# Fitting an antibody to a Rhizobium plasmid stabilization protein

How does a binder cover greasy side chains without stranding the polar groups between them? This site on a plasmid stabilization protein from Rhizobium posed that problem: its largely helical surface mixed leucine, valine and tyrosine with glutamines and acids.

Target sequence: MTYEIRYTKDALDDLDRLYTYLVQYDLALAERAYTAVQAAISSLERLPLIHRMAKGGDPALREMVIAFGTTGYVVLYRIVSDDLLTVAAIRHQREDDYR

Starting antibody Fv: VH: QVKLQQSGAEFVKAGASVKLSCKTSGYNFTLRDMHWVKQSPGQGLEWIGEIFAYDSETNYNQKFKGKATLTVDKSSSTAYMHLNSLTSEDSAVYYCTSSLVVLLSWGQGTTVTVSS VL: DIELTQSPLSLPVSLGDQASISCTSSQSVVDSNGVTYLHWYLQKPGQSPKLLIYTGSKRLSGVPDRFSGSGSGTDFTLKISRVEAADLGIYFCSQTFQLPLTFGGGTKLEIK

This is the structural model for those sequences.
Amino acid sequence: MTYEIRYTKDALDDLDRLYTYLVQYDLALAERAYTAVQAAISSLERLPLIHRMAKGGDPALREMVIAFGTTGYVVLYRIVSDDLLTVAAIRHQREDDYR
Amino acid sequence: QVKLQQSGAEFVKAGASVKLSCKTSGYNFTLRDMHWVKQSPGQGLEWIGEIFAYDSETNYNQKFKGKATLTVDKSSSTAYMHLNSLTSEDSAVYYCTSSLVVLLSWGQGTTVTVSS
Amino acid sequence: DIELTQSPLSLPVSLGDQASISCTSSQSVVDSNGVTYLHWYLQKPGQSPKLLIYTGSKRLSGVPDRFSGSGSGTDFTLKISRVEAADLGIYFCSQTFQLPLTFGGGTKLEIK
């Protein structure tokens, strides 16, 4: 069984923001990071329950930590049903936990 | 190795319609915008519009609203542009190109020739 | 719409010359974080445009260091320190700061 993955507008905006930040340094780096984040999110299709529950007590809300070089990203997602999850936010590990 | 492979040249009569295709590989088609660009003989490049394959959301250059319709087929990773009511002014090379910040990967172009 | 005005429209050179191409934007293409959304392309005859310089001054991997981009806000310059035959073609600037995306009118770099 696999989960359909949907993105909130905020999550899509987060992807654009994170990519744009990296382009300031190197386009190839931005491409690699974007690909790594997308690949990690795609893994949620099969194994969405292996990641840490988010703070705040909602068992459907989970965080996935993605290692990338010496840094990383955090993906916040909600398990909506037995076959659907929604990516709610994406941040760099050194960013504020808020948008 | 991102590849954008465009459909072949089109030779059509004025008033007809044409549907151009852009088949992609080597990247996540769903999470990138696909852009279409017109290059007229002796003129520069004009942006026609974009489509986000995830939800098929489109944005059109006002100049091309009503002329161009952008669609995608996610299962084949292919973007399409339909041009209607062709005139000689539509004779051009049409490119598909994908990116997030900059138009990095371009197709080889499709020449459309409209005869009166 | 952001208009991009290139000059010159035609730039005849001898091989080995320095070339300079200007692109002026009708408004700033720099965001609040300092990211410049102005890019440079070379289109050789029969080919699609190829990216050379992105975000104002960054060279795409594989582009020779004789190409340099500079500028700020609205005024941008592409320089070629020693023109080679492979550099001939039409140069375009483009902006991806806002929709509609727009391009400069092009500068044809050709042999005298």

All structures and verdicts on binding here were computed, not measured. Numbering is sequential along each chain, and binder residues are marked VH or VL. Each mutant was built on the current lead, initially the starting Fv, and compared with it.

## 1. VH V102L and VL Y54L

VH V102 in CDR-H3 rested against target L27. Framework residue VL Y54 contacted target V23 and L27 and hydrogen-bonded to the L27 backbone. My read on this pair was a probable large loss in predicted affinity.

No reliable pose emerged. Leucine cannot make tyrosine's side-chain hydrogen bond, a plausible cost, although the bulkier VH residue may also have mattered.

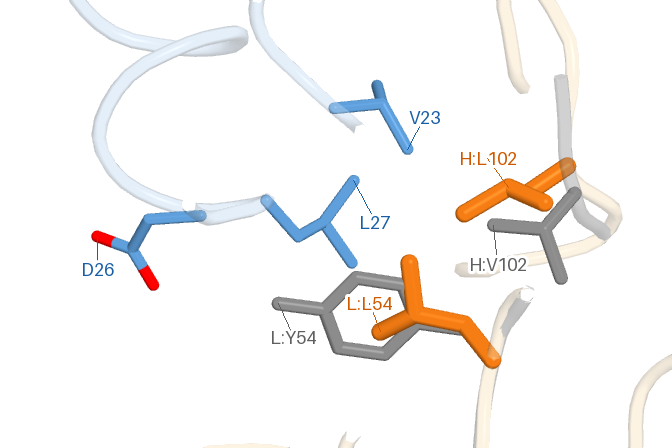
VL Y54L and VH V102L overlaid on the lead's pose near target V23, D26 and L27, with old side chains gray, new ones orange and target residues blue. Each close-up shows one of several predicted models, with close polar atoms joined by dashes; the text counts only contacts that most of the models share.

## 2. VH N28Q and VH R32H

In CDR-H1, VH N28 lay against target Q38, and VH R32 formed a salt bridge with target E31. In silico, affinity declined sharply relative to the current lead.

The mutant's placement was uncertain. Histidine is shorter than arginine and mostly neutral, so it probably could not sustain the salt bridge.

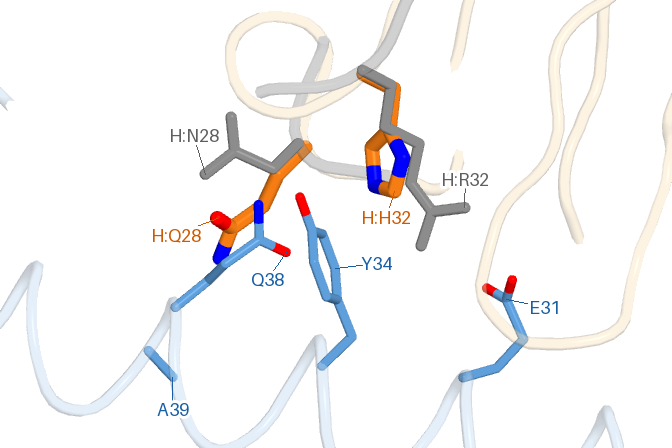
VH N28Q and R32H overlaid on the lead's pose near target E31, Y34 and Q38.

## 3. VH L100G and VL T55V

VH L100 in CDR-H3 packed against target Y19 and Y34, while VL T55 in CDR-L2 grazed target V23. Against the current lead, this mutant lost heavily on predicted affinity.

It had no dependable binding geometry. Glycine may have left both target rings uncovered and loosened the loop.

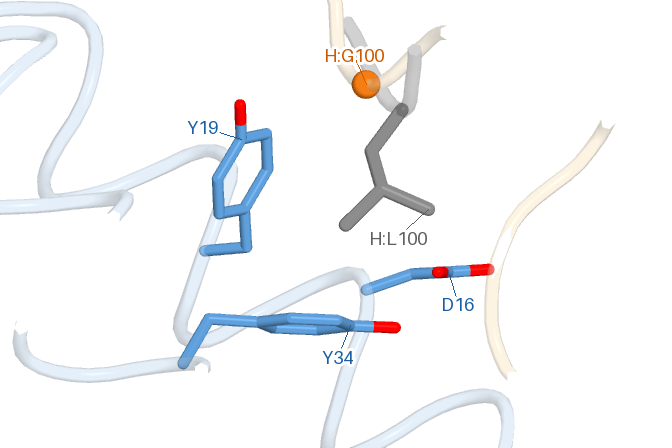
VH L100G with target D16, Y19 and Y34.

## 4. VH L31Q and VH V102I

VH L31 in CDR-H1 contacted target Y7 and Q38, and made a backbone hydrogen bond to target Y34. VH V102 touched target L27. Modeling suggested that the binder lost much of its affinity.

New contacts could not be assigned. Burying a polar amide beside an aromatic ring may have been costly, as may enlarging the valine.

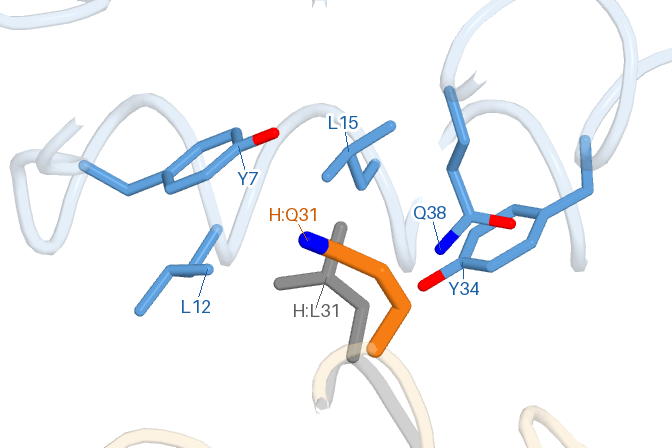
VH L31Q overlaid on the lead's pose near target Y7, Y34 and Q38.

## 5. VH Y54R and VL N33R

VH Y54 in CDR-H2 lay against target Y7 and L12 and hydrogen-bonded to the Y7 backbone. VL N33 in CDR-L1 brushed target Q24. In this model, the two arginines appeared to leave the binder far worse at binding.

The pose was unresolved. A flexible, charged chain probably substituted poorly for a ring that both packed and hydrogen-bonded.

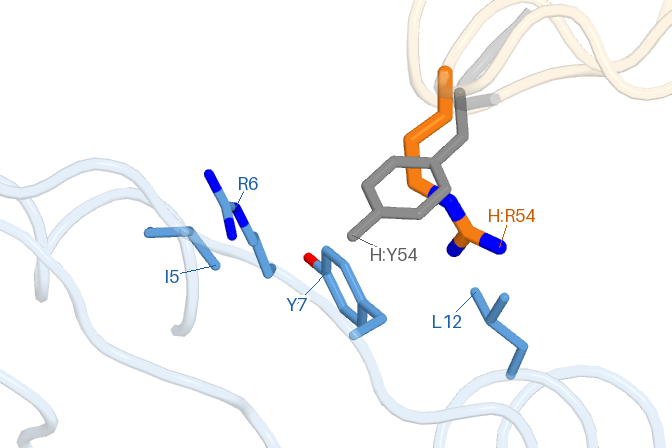
VH Y54R overlaid on the lead's pose near target R6, Y7 and L12.

## 6. VH L31A and VH F52Y

VH L31 sat against target Y7 and Q38, and VH F52 in CDR-H2 covered target L12. Per the model, these mutations probably lowered affinity greatly.

No trustworthy complex resulted. Alanine gave up most of leucine's nonpolar surface, while tyrosine added a hydroxyl near a greasy contact; either could have hurt.

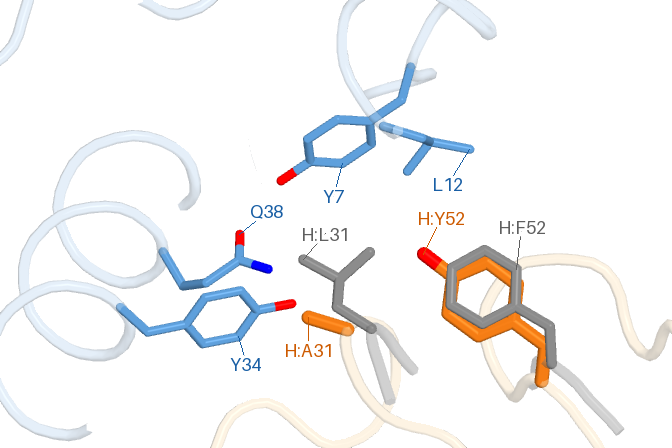
VH L31A and F52Y with target Y7, L12, Y34 and Q38.

## 7. VH Y54D and VL T55F

VH Y54 engaged target Y7 and L12, whereas VL T55 only skimmed target V23. I read the prediction as a steep drop in affinity.

The mutant could not be positioned with confidence. Aspartate lacks the ring's reach and surface, and phenylalanine may have crowded a space suited to threonine.

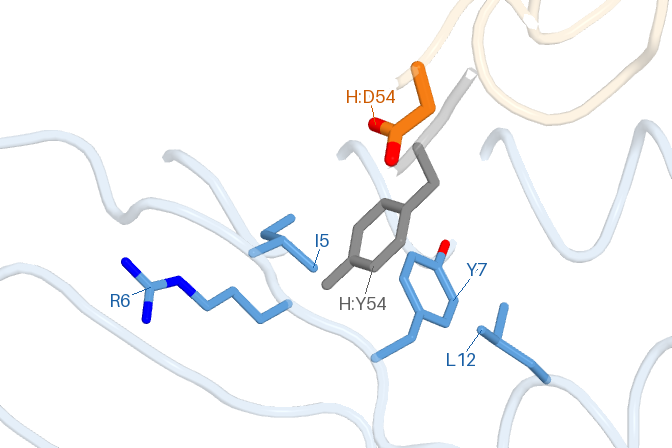
VH Y54D with target R6, Y7 and L12.

## 8. VH L31D and VL Y37F

VH L31 packed against target Y7 and Q38, and VL Y37 in CDR-L1 lightly touched target T20. Computed affinity fell far below that of the current lead.

Its docking was unreliable. Stripping water from a carboxylate is expensive, which may explain the result, though the missing VL hydroxyl was not tested separately.

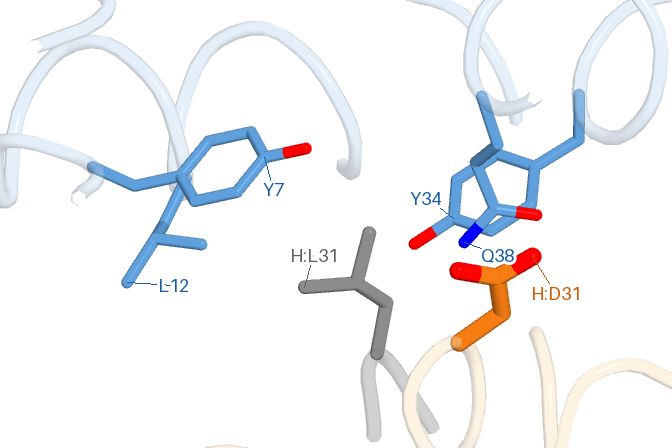
VH L31D overlaid on the lead's pose near target Y7, Y34 and Q38.

## 9. VH Y54F and VL T55L

VH Y54 hydrogen-bonded to the target Y7 backbone, and VL T55 sat at the edge of target V23. This mutant lost to the current lead by a wide margin in predicted affinity.

No convincing pose appeared. Phenylalanine kept the ring, so the hydroxyl may have mattered. However, every VL T55 replacement had also accompanied a large predicted loss, leaving the blame unresolved.

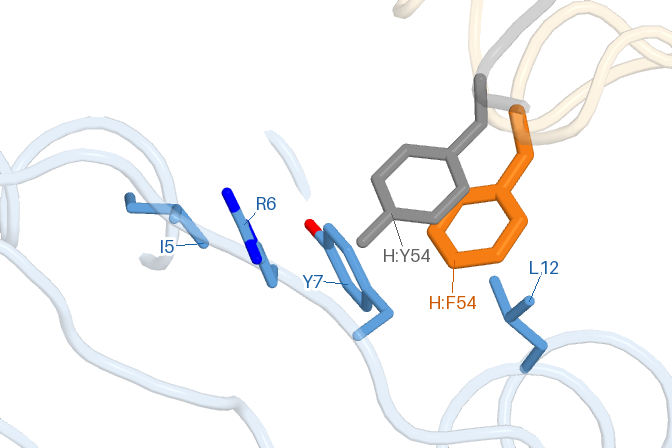
VH Y54F with target R6, Y7 and L12.

## 10. VH L31G and VH F52D

VH L31 and VH F52 supplied nonpolar contacts to target Y7 and L12, respectively. Modeling suggested a severe loss of affinity upon this double mutation.

The interface could not be defined. Deleting one hydrophobic side chain and charging the other probably left this patch poorly covered.

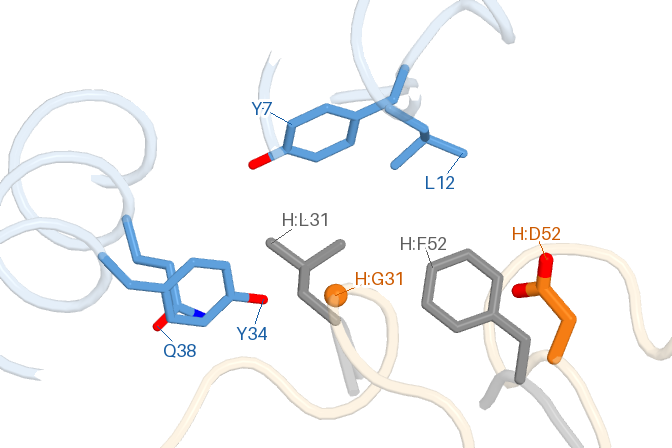
VH L31G and F52D with target Y7, L12, Y34 and Q38.

## 11. VH M34A and VL K58N

VH M34 in CDR-H1 had no consistent target contact, and VL K58 in CDR-L2 grazed target Q24 and Y25. In this model, the pair appeared to leave the binder better at binding, and the mutant became the current lead.

VL N58 hydrogen-bonded to the target Q24 backbone, VH A34 still made no steady contact, and VH V102 lost its packing on target L27. A short amide may have suited that backbone better than a mobile lysine, though an indirect contribution from the alanine remained possible.

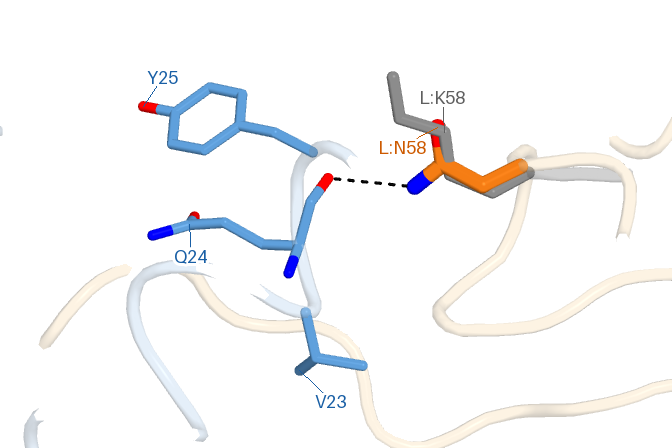
VL K58N with target V23, Q24 and Y25.

## 12. VH F52N and VH L100V

VH F52 contacted target L12, and VH L100 contacted target Y19 and Y34. Per the model, this pair probably cut affinity drastically.

No credible arrangement was found. Both replacements were smaller, and asparagine was also polar, so two hydrophobic contacts may have weakened together.

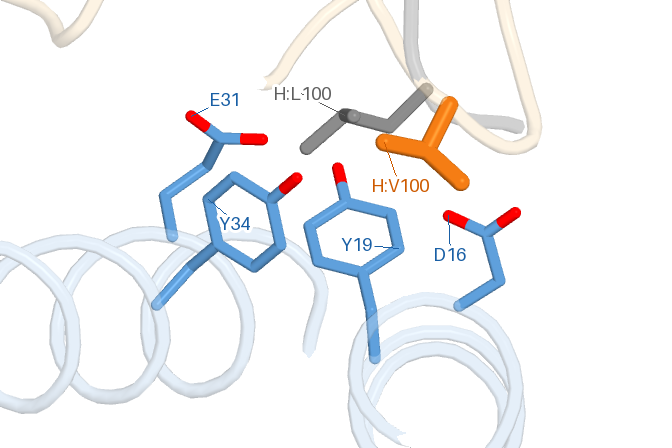
VH L100V with target Y19, E31 and Y34.

## 13. VH L100M and VL Y37H

VH L100 lay against target Y19 and Y34, while VL Y37 had made only glancing contact with target T20. My read was a probable loss in modeled affinity.

VH M100 kept both tyrosine contacts, but VL H37 had no steady partner and VL V35 lost target T20. VH R32 gained packing on target Y34, and VH V102 regained target L27. Methionine apparently had the reach that glycine and valine lacked, so the cost may have come from its flexibility or from disturbing CDR-L1.

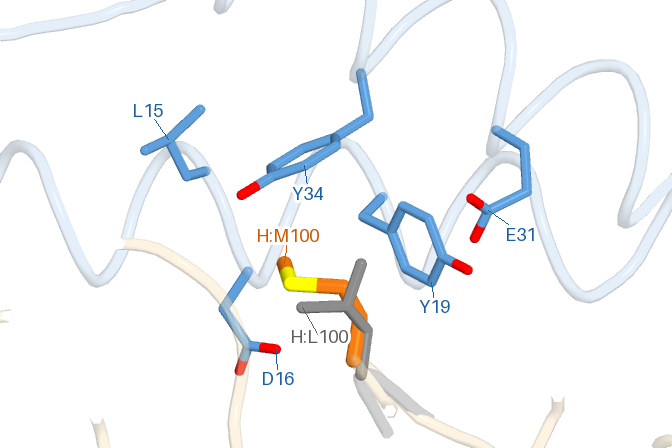
VH L100M with target L15, Y19 and Y34.

## 14. VH D33Y and VL F97L

Neither VH D33 in CDR-H1 nor VL F97 in CDR-L3 touched the target consistently. In silico, affinity improved over the current lead, and both mutations were carried forward.

Neither new residue made steady target contact, but VH L31 and VH R32 gained packing on target Y34. The tyrosine may have repositioned these neighbors, although the contacts did not show which mutation was responsible.

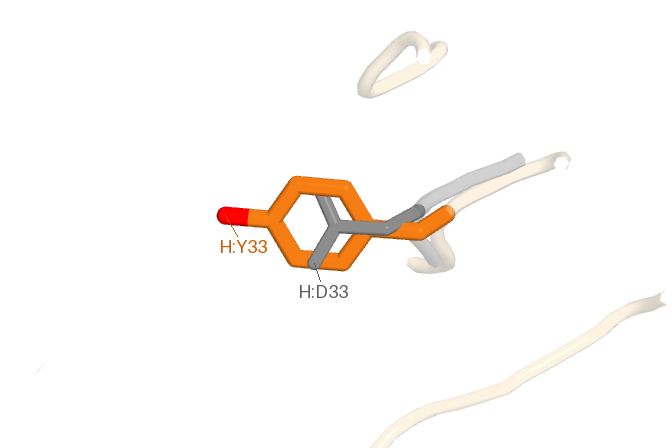
VH D33Y, with no target residue near enough to draw.

## 15. VH L104S and VL L101V

VH L104 in CDR-H3 packed against target L27 and E31, while VL L101 in CDR-L3 had no lasting target contact. Against the current lead, this mutant won on predicted affinity and replaced it.

VH S104 merely brushed target L27, and VL V101 remained without a steady contact. Removing a greasy group beside charged target E31 might have helped, but the contacts alone did not explain the gain.

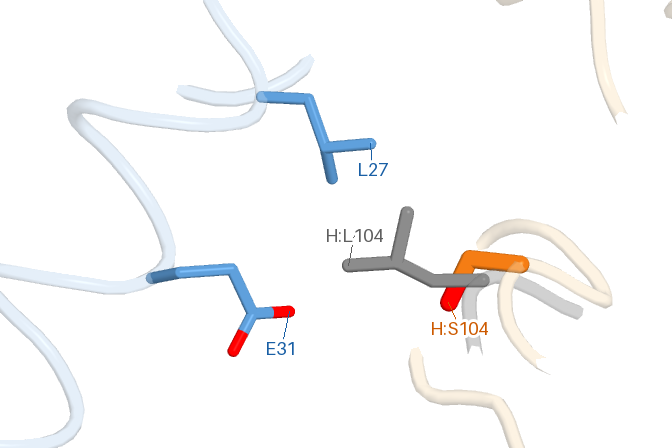
VH L104S with target L27 and E31.

## 16. VH F52I and VL N58L

VH F52 covered target L12, and VL N58 hydrogen-bonded to the target Q24 backbone. Modeling suggested that the binder lost a great deal of affinity.

VH I52 made no steady contact, and VL L58 traded the hydrogen bond for packing on target Q24 and Y25. Elsewhere, packing was lost at target Y34, D26 and Q24 and gained at R6 and L27, while VH N28 hydrogen-bonded to target S42. These additions apparently could not offset losing the aromatic contact and the backbone bond.

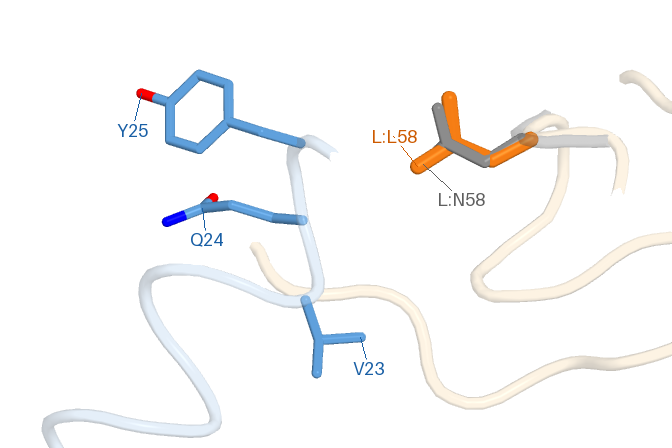
VL N58L with target V23, Q24 and Y25.

## 17. VH S99G and VL V35M

VH S99 in CDR-H3 had no persistent target contact, and VL V35 in CDR-L1 rested on target T20 and Q24. In this model, the pair appeared to leave binding about the same, so the current lead stayed.

VH G99 made no steady contact, while VL M35 additionally reached target V23. VH V102 regained target L27, but VL Y54 and VL T55 lost packing on target D26 and Q24, respectively. Gains and losses plausibly canceled.

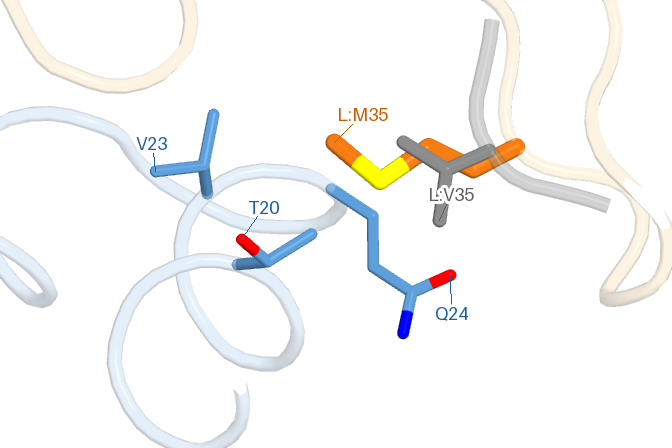
VL V35M with target T20, V23 and Q24.

## What the predictions favor at this site

The best design was mutant 15, carrying VH D33Y, M34A and L104S with VL K58N, F97L and L101V. It had a confidently modeled interface and was predicted to bind far better than the start.

Final sequence: VH: QVKLQQSGAEFVKAGASVKLSCKTSGYNFTLRYAHWVKQSPGQGLEWIGEIFAYDSETNYNQKFKGKATLTVDKSSSTAYMHLNSLTSEDSAVYYCTSSLVVLSSWGQGTTVTVSS VL: DIELTQSPLSLPVSLGDQASISCTSSQSVVDSNGVTYLHWYLQKPGQSPKLLIYTGSNRLSGVPDRFSGSGSGTDFTLKISRVEAADLGIYFCSQTLQLPVTFGGGTKLEIK

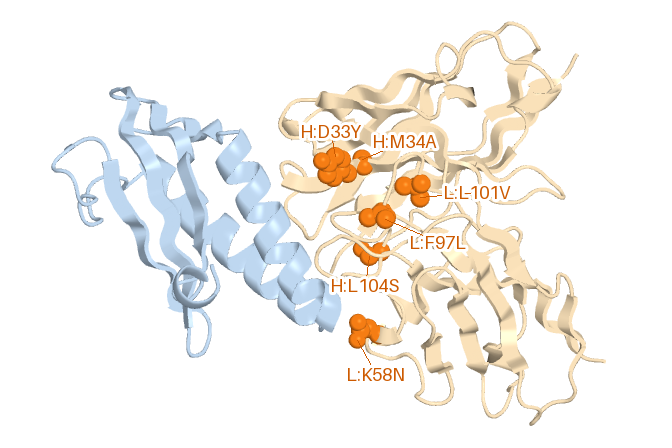
The final complex, with the target pale blue, the binder pale orange and side chains that differ from the start as orange spheres.

Because mutations came in pairs, preferences at single positions remain inferences. The predictions favored keeping a hydrophobic center: leucine at VH 31 against target Y7, Y34 and Q38, phenylalanine at VH 52 over target L12, and leucine at VH 100 against target Y19 and Y34. VH V101, never varied, covered target Y19, T20 and V23, and either valine or methionine served at VL 35.

They also favored well-placed polar groups: arginine at VH 32 for target E31, and tyrosines at VH 54 and VL 54 and asparagine at VL 58 for the backbones of target Y7, L27 and Q24, respectively.

The changes to avoid, by these predictions, were shrinking the hydrophobic anchors, making them polar or charged, removing those hydrogen-bonding groups, and replacing VL T55 with a nonpolar residue. Every predicted gain left the central side chains intact and came from changes at the rim or outside direct contact.